# Teaching a nanobody to hold an acyl carrier protein

The target is the acyl carrier protein from *Streptomyces arenae*: MSLDALKTILVDSFQIPADQITAEAVPADIGLDSLAFVELSLILEKDLDIKISDDELTDAPTLRDIAALMNERSTMA

The binder is a nanobody, numbered sequentially along the chain: QVQLQESGGGLVQPGGSLRLSCAASGSIFRILFSGWYRQAPGKQREQVATILGPSRTLYADSVKGRFTISRDNAKNTVYLQMNSLKPEDTAVYYCNAYFHGGGGRAGESWGQGTQVTVSS

Co-folded model of the target and the binder:
Amino acid sequence: MSLDALKTILVDSFQIPADQITAEAVPADIGLDSLAFVELSLILEKDLDIKISDDELTDAPTLRDIAALMNERSTMA
Amino acid sequence: QVQLQESGGGLVQPGGSLRLSCAASGSIFRILFSGWYRQAPGKQREQVATILGPSRTLYADSVKGRFTISRDNAKNTVYLQMNSLKPEDTAVYYCNAYFHGGGGRAGESWGQGTQVTVSS
Repeated sequence: MSLDALKTILVDSFQIPADQITAEAVPADIGLDSLAFVELSLILEKDLDIKISDDELTDAPTLRDIAALMNERSTMA
Repeated sequence: QVQLQESGGGLVQPGGSLRLSCAASGSIFRILFSGWYRQAPGKQREQVATILGPSRTLYADSVKGRFTISRDNAKNTVYLQMNSLKPEDTAVYYCNAYFHGGGGRAGESWGQGTQVTVSS
């Protein structure tokens, strides 16, 4: 779920080819820079009500780690 | 509790059309992200189409130009319009939704699936 949601955003809003978006992908390698992380943080809050800062996104090593943050912030035990 | 119910599957000839529906029921909520996935026998489940927020969509390459995902927020229903169907589209189709339920908590649900068979 969360990786598929992230993929939808990255393709639609950041124009990243879908075949580059894998769990193992490193954000910088597919073209996400510091401004992209700010924009991604805003999209996650606006459209998914998920609060993840651009700093937290910057620190994530892979897209799997970003998806894990999205899961952590979207579901409550 | 939120339940998803798929409908609209069935047997259709190649070149035909079907419209799948995924109706959400339960507590007051808003769908934030949803999608259609499919699984053919012996294969892994694959993403077919997703919709996020008001207008962000993504389609699998194999269905681009033939399938359209949409939603009706008033009915809490997500649709998949399938045109120009091919035998390789034969699968069980599942809907999935991430939603915002009462009290501000997020939730996720899957439907039980609906069979689509494309055969001459």

Every structure and every binding outcome described here was computed, and none was measured in a laboratory.

## 1. L to N at position 58

L58 sits in CDR2, the nanobody's second binding loop, and packs on the target's K7, T8 and V11. What happens if this greasy side chain becomes a polar asparagine? Computed binding stays about level, so the parent sequence is kept. N58 still packs on T8 and V11 but loses K7, while the binder's L52 picks up T8. Those small shifts may offset each other.

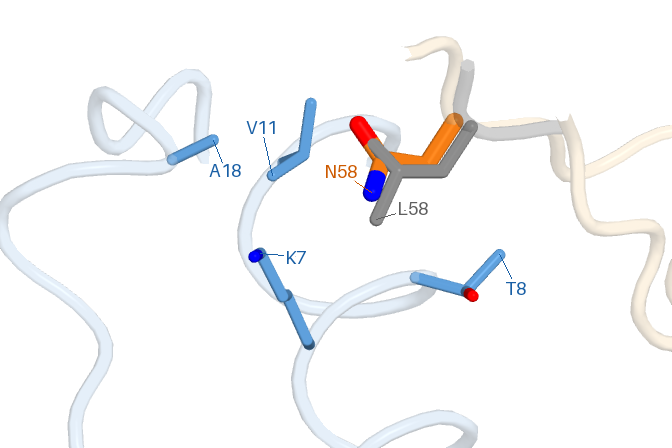
L to N at position 58, with the old side chain in gray, the new one in orange and the target's K7, T8, V11 and A18 in blue. Throughout, dashed lines are the polar contacts of just the one model drawn; the description keeps to bonds found in a majority of the models.

## 2. F to W at position 33

F33, in CDR1, packs on the target's M1, D4 and A5. Would a larger aromatic ring serve as well? The mutant strongly underperforms in silico, and the parent sequence stays. The model gives no trustworthy placement for W33, so there are no new contacts to compare. Tryptophan's extra bulk may simply be hard to fit here.

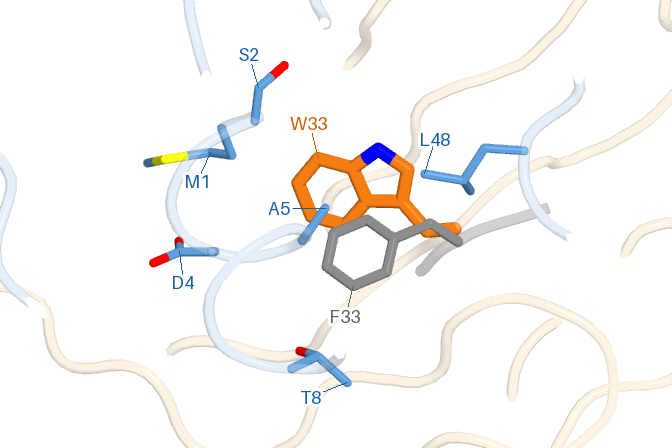
F to W at position 33, shown with the target's M1, S2, D4, A5, T8 and L48.

## 3. R to K at position 30 and T to A at position 57

R30 in CDR1 has no steady contact with the target, and T57 in CDR2 only grazes T8 and D12. Can such peripheral residues be swapped freely? Not as this pair: computed binding goes down, and neither mutation is kept. K30 makes faint contact with the target's D49, and A57 grazes the same residues as before. The binder's F33 loses its packing on M1, but the contacts don't show which mutation is responsible.

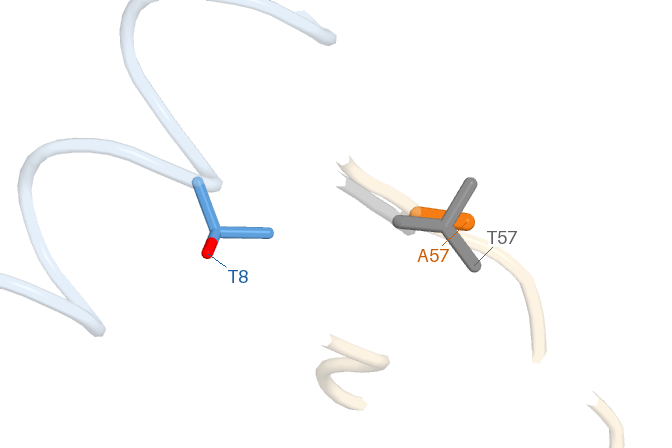
T to A at position 57, shown with the target's T8.

## 4. T to I at position 50 and A to L at position 106

T50 in CDR2 hydrogen-bonds to the target's T8, and A106 in CDR3 packs on S74. Do two greasier side chains strengthen the grip? The double mutant is predicted to impair binding, so the parent sequence remains. I50 packs on D4 and T8 without the hydrogen bond, which an isoleucine side chain cannot make; that may be part of the cost. L106 still packs on S74, and the pair leaves the two effects unseparated.

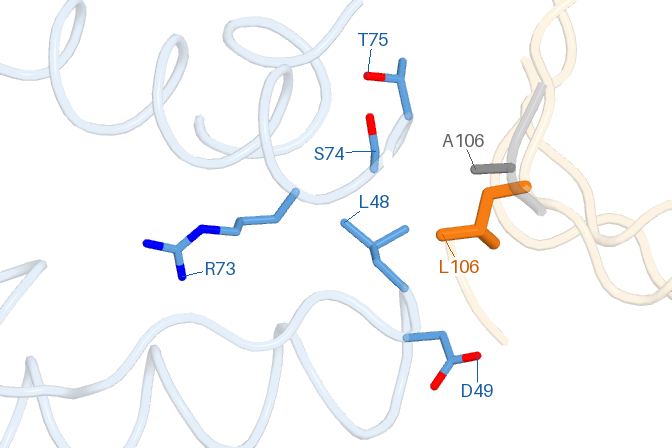
A to L at position 106, shown with the target's L48, D49, R73, S74 and T75.

## 5. A to H at position 106

What if position 106 receives a polar ring instead? The mutant outperforms the parent sequence in silico, and H106 is carried forward. Where A106 only packed on the target's S74, the H106 side chain hydrogen-bonds to the backbone of L48 and S74 and also packs on D49. Histidine's ability to hydrogen-bond probably suits this polar patch.

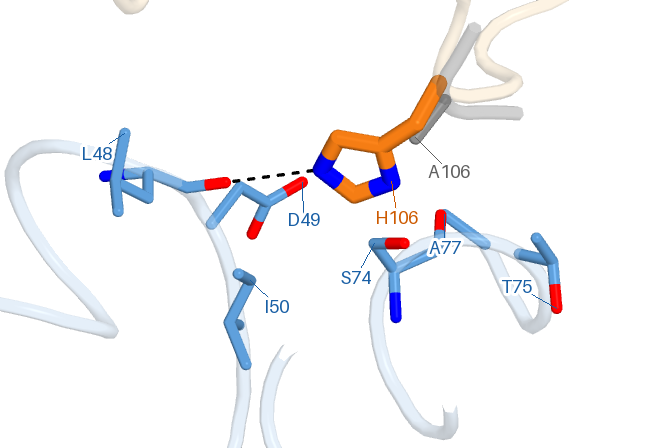
A to H at position 106, shown with the target's L48, D49, I50, S74, T75 and A77.

## 6. R to I at position 56 and R to L at position 105

R56 in CDR2 forms a salt bridge with the target's D47, hydrogen-bonds to S13, and packs on D12 and I43. R105 in CDR3 only grazes T75 and A77. Can both give up their charge? Computed binding goes down, and both arginines stay. I56 packs on T8 and D12 without the polar links, while L105 packs on A77. Losing the charge interactions may hurt, but this pair cannot say which mutation matters more.

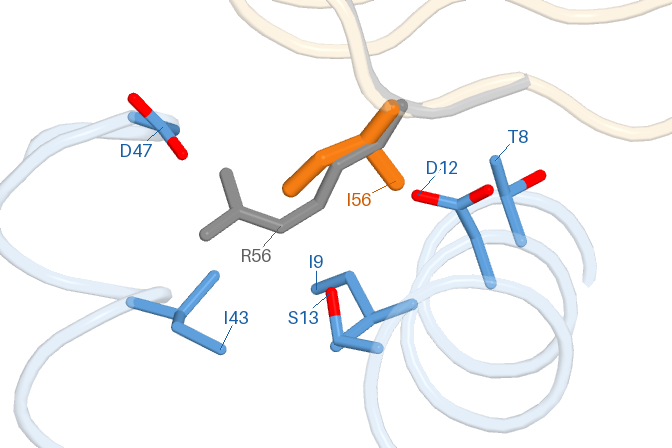
R to I at position 56, shown with the target's T8, I9, D12, S13, I43 and D47.

## 7. L to V at position 52 and R to I at position 56

Is I56 any better accompanied by a trimmed neighbor? L52, also in CDR2, packs on the target's A5, I9, D47 and L48. This pair comes out predicted as roughly equal to the parent sequence, which is retained. V52 trades D47 for T8, and I56 packs on T8, I9 and D12 in place of arginine's salt bridge and hydrogen bond. Added nonpolar packing may make up for the lost polar contacts.

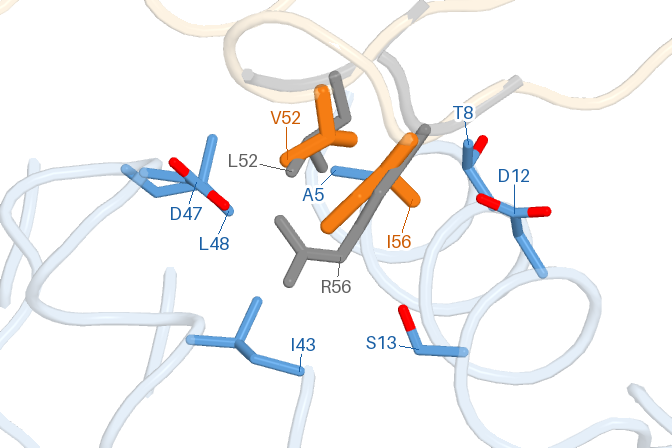
L to V at position 52 and R to I at position 56, shown with the target's A5, T8, D12, S13, I43, D47 and L48.

## 8. R to I at position 56 and H to K at position 100

H100, in CDR3, packs on and hydrogen-bonds to the target's D49. Does I56 fare differently when position 100 becomes lysine? This time there is a predicted gain, and both mutations join the parent sequence. K100 forms a salt bridge with D49, a natural match of opposite charges, while I56 packs on T8 and D12. That match may help, though the pair doesn't isolate it. The binder's R105 also gains a hydrogen bond to the backbone of T75.

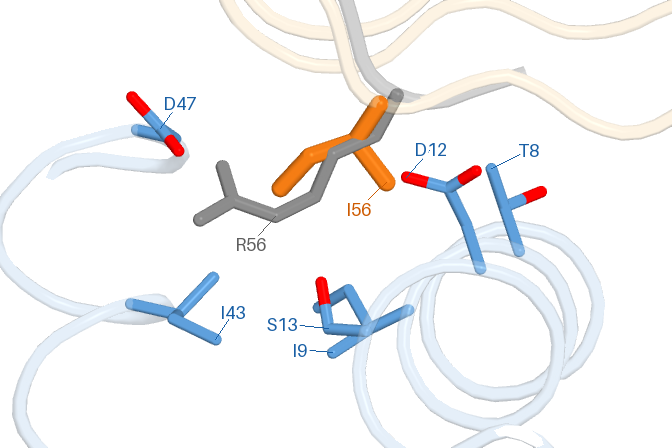
R to I at position 56, shown with the target's T8, I9, D12, S13, I43 and D47.

## 9. L to K at position 32 and Y to E at position 98

L32 in CDR1 packs on the target's L48; Y98 in CDR3 packs on M1, L48 and M76. Could charged side chains work on these surfaces? The double mutant underperforms in silico and is dropped. K32 keeps L48 and adds a hydrogen bond to its backbone, but E98 holds only M1. A charged glutamate is probably a poor partner for these largely nonpolar neighbors, though the two effects remain mixed.

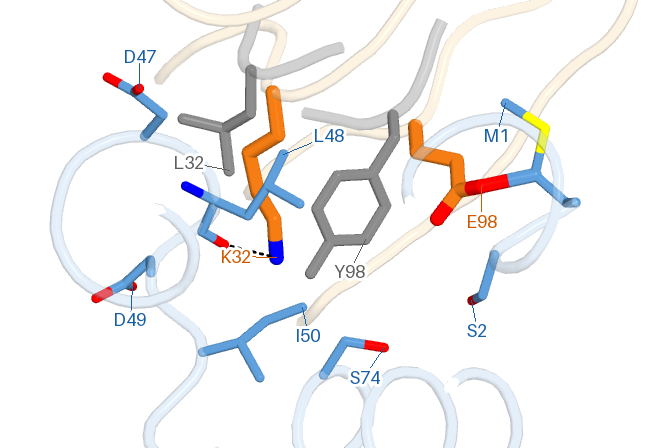
L to K at position 32 and Y to E at position 98, shown with the target's M1, S2, D47, L48, D49, I50 and S74.

## 10. H to W at position 106 and G to L at position 107

In the current parent sequence, H106 hydrogen-bonds to the target's D49 and T75 and packs on D49 and M76. G107 beside it just grazes M76. Would bulkier, greasier residues do more? Instead there is a large predicted loss, and the parent sequence stands. W106 packs on L48, I50 and S74 but makes none of histidine's hydrogen bonds, and L107 has no steady contact. The lost polar network is a likely reason, although G107 changed too.

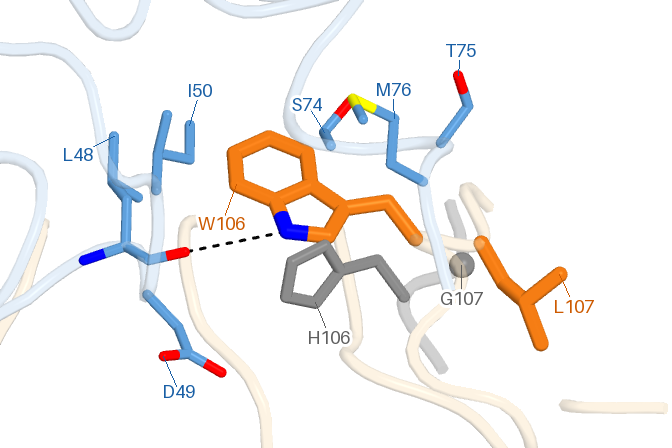
H to W at position 106 and G to L at position 107, shown with the target's L48, D49, I50, S74, T75 and M76.

## 11. F to Y at position 33

How does position 33 respond to just one added hydroxyl? The mutation is predicted to impair binding, so F33 stays. Y33 still packs on the target's M1, D4 and A5 and even gains a hydrogen bond to the backbone of D4, but it loses T8. The new bond apparently doesn't repay the cost of placing a more polar ring here.

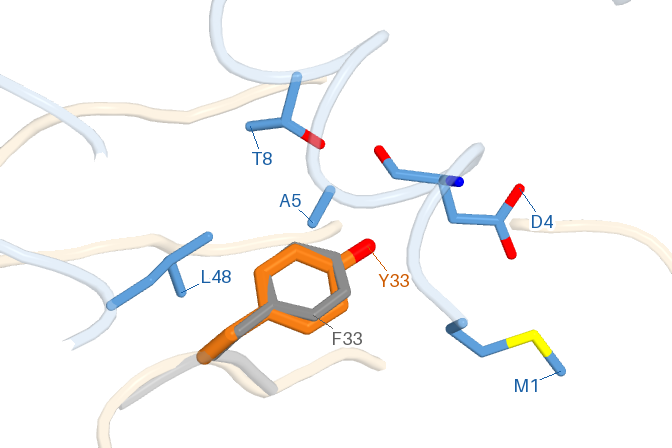
F to Y at position 33, shown with the target's M1, D4, A5, T8 and L48.

## 12. Y to F at position 98 and G to L at position 101

What if Y98 loses its hydroxyl while G101, a CDR3 residue without steady contact, gains a side chain? Computed binding is essentially unchanged, and neither mutation is adopted. F98 packs on the target's M1, L48, I50 and S74, giving up M76, while L101 only grazes A77. Elsewhere, R105 and the backbone of H106 each lose a hydrogen bond to T75, which may cancel any benefit from the new packing.

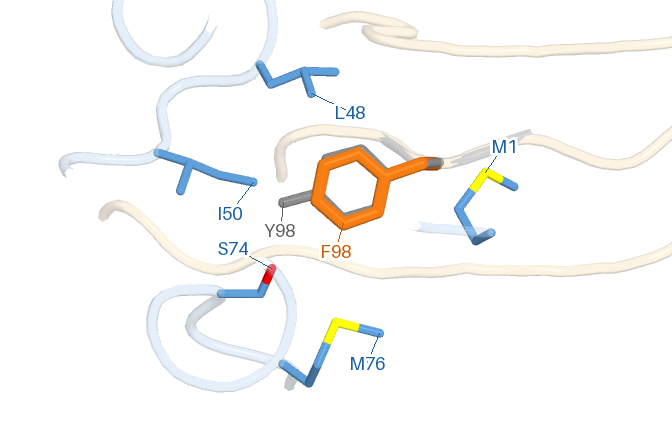
Y to F at position 98, shown with the target's M1, L48, I50, S74 and M76.

## 13. L to R at position 58 and G to S at position 107

Can position 58 carry a positive charge? With serine at 107 alongside, computed binding goes down, and the parent sequence holds. R58 still packs on the target's K7, T8 and V11, but now places like charge near K7, a plausible source of repulsion. S107 merely grazes A77 instead of M76, and its share of the loss is unknown.

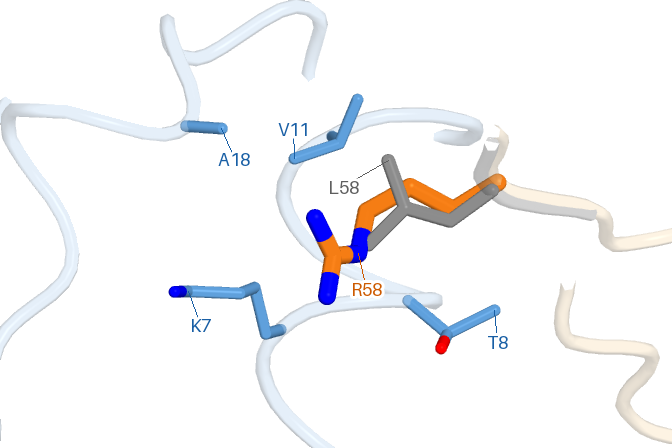
L to R at position 58, shown with the target's K7, T8, V11 and A18.

## 14. L to V at position 52 and Y to F at position 98

Both of these mutations have appeared before, each with a different partner. What do they do together? They outperform the parent sequence in silico, and both are carried forward. V52 again swaps the target's D47 for T8, while F98 packs on M1, I50, S74 and M76. Nonpolar side chains plausibly suit the greasy parts of this surface, but neither mutation can claim the gain alone.

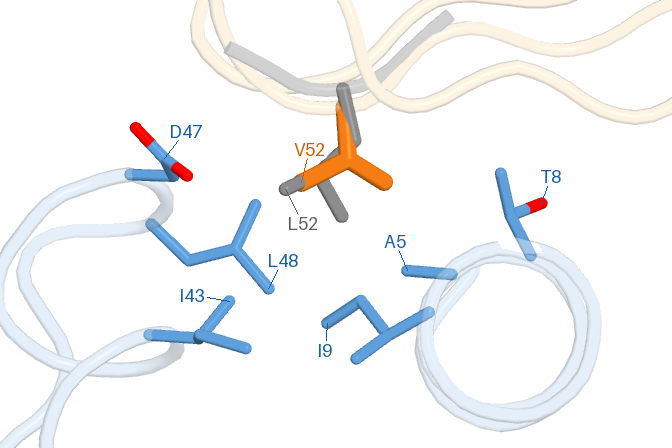
L to V at position 52, shown with the target's A5, T8, I9, I43, D47 and L48.

## 15. G to L at position 101

Does L101 help when tested by itself? It makes no clear difference to predicted binding, and G101 remains. The leucine only grazes the target's A77. Nearby, the backbone of H106 gains a hydrogen bond to the backbone of A77, while R105 loses its bond to T75, so the changes may balance out.

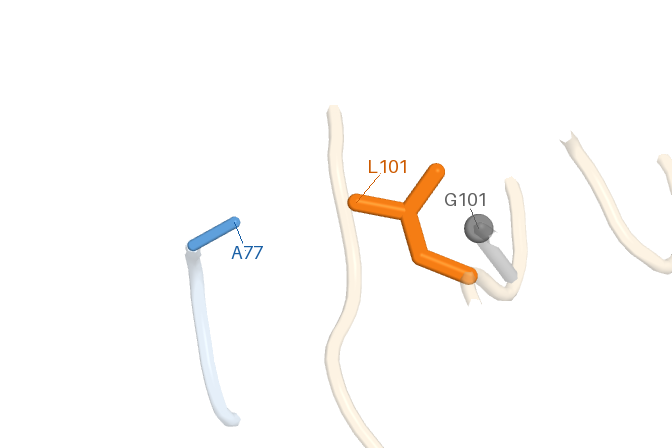
G to L at position 101, shown with the target's A77.

## 16. I to V at position 28 and G to R at position 102

Do mutations matter where the binder doesn't reach the target? Here, predicted binding is about the same, and the parent sequence is unchanged. Neither position, in CDR1 or CDR3, has steady target contact before or after, which fits the flat result.

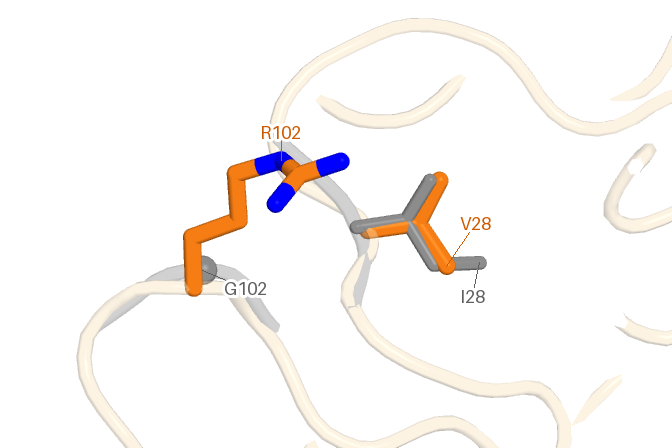
I to V at position 28 and G to R at position 102, with no target residue close enough to be drawn.

## 17. H to Y at position 106

Can another polar ring replace H106? Tyrosine is predicted to impair binding, so histidine stays. Y106 keeps a hydrogen bond to the backbone of the target's D49 and packs on D49 and S74, but loses the bonds to T75 and the packing on M76. The binder's R30 gains a salt bridge with D49, which evidently doesn't compensate. Tyrosine's different size and polarity may suit this spot less well.

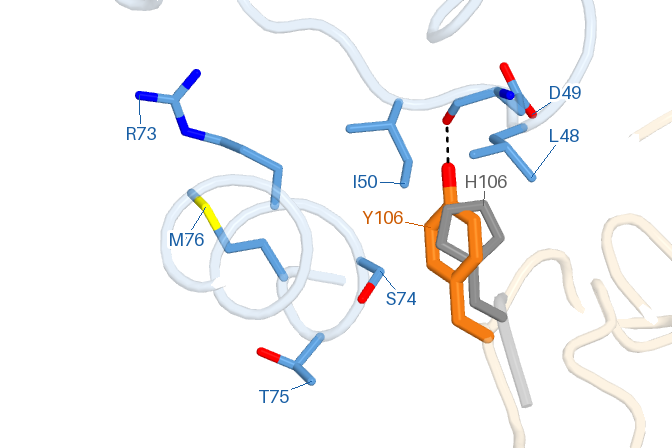
H to Y at position 106, shown with the target's L48, D49, I50, R73, S74, T75 and M76.

## 18. F to L at position 33 and F to Y at position 98

What if F33 shrinks to leucine while position 98 returns to tyrosine? A large predicted loss follows, and both phenylalanines are kept. L33 packs on the target's M1 and A5 but not D4; Y98 holds only M76, without M1, I50 or S74. Reduced packing at both sites is a reasonable explanation, but their shares can't be separated.

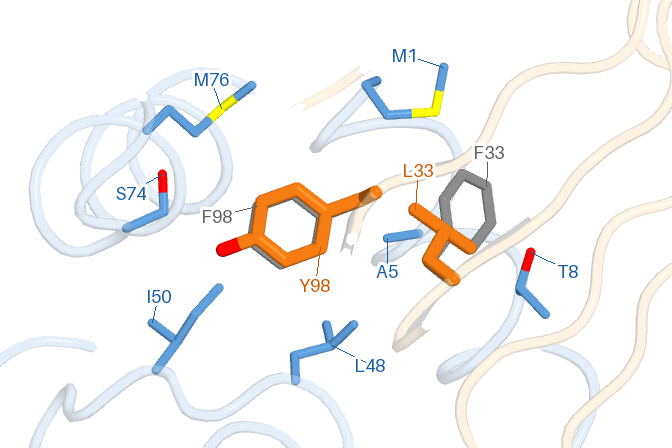
F to L at position 33 and F to Y at position 98, shown with the target's M1, A5, T8, L48, I50, S74 and M76.

## 19. F to W at position 33

Does the improved parent sequence now accommodate tryptophan at 33? Computed binding again falls sharply, and F33 stays. This time W33 has a modelled position, packing on the target's S2, A5 and L48 but losing M1 and D4. F98 also loses I50 and M76. The larger ring may fit poorly and disturb its surroundings.

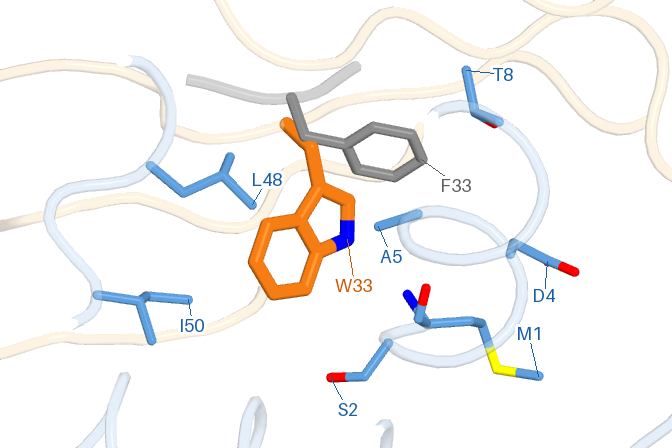
F to W at position 33, shown with the target's M1, S2, D4, A5, T8, L48 and I50.

## What this target wants from a binder

The best design carries L to V at position 52, R to I at 56, Y to F at 98, H to K at 100 and A to H at 106, and is predicted to bind far better than the start: QVQLQESGGGLVQPGGSLRLSCAASGSIFRILFSGWYRQAPGKQREQVATIVGPSITLYADSVKGRFTISRDNAKNTVYLQMNSLKPEDTAVYYCNAFFKGGGGRHGESWGQGTQVTVSS

The predictions favor phenylalanine at 33, against the target's M1, D4 and A5. Tryptophan and tyrosine both cost predicted binding there, and leucine did so within a pair. At 106 they favor histidine, which hydrogen-bonds to D49 and T75; tyrosine is worse alone, as are leucine and tryptophan in pairs.

Other preferences are less certain because the mutations came together. Lysine at 100 pairs sensibly with the acidic D49. Valine at 52, isoleucine at 56 and phenylalanine at 98 supply nonpolar packing, yet their results varied with their partners. Threonine at 50, with its hydrogen bond to T8, also looks worth keeping.

What should be avoided? The predictions speak against extra bulk at 33 and, more tentatively, against positive charge at 58 near K7 and negative charge at 98. Asparagine at 58 and leucine at 101 are tolerated but bring no predicted gain. Effort is better spent where side chains meet the target.

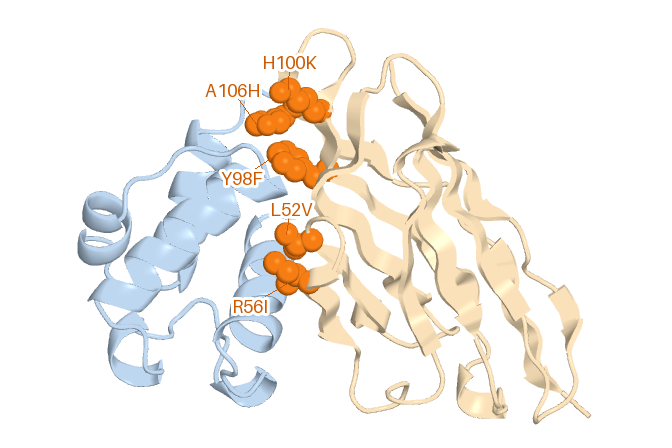
The whole final complex, with the target in pale blue, the binder in pale orange and the side chains that differ from the start as orange spheres.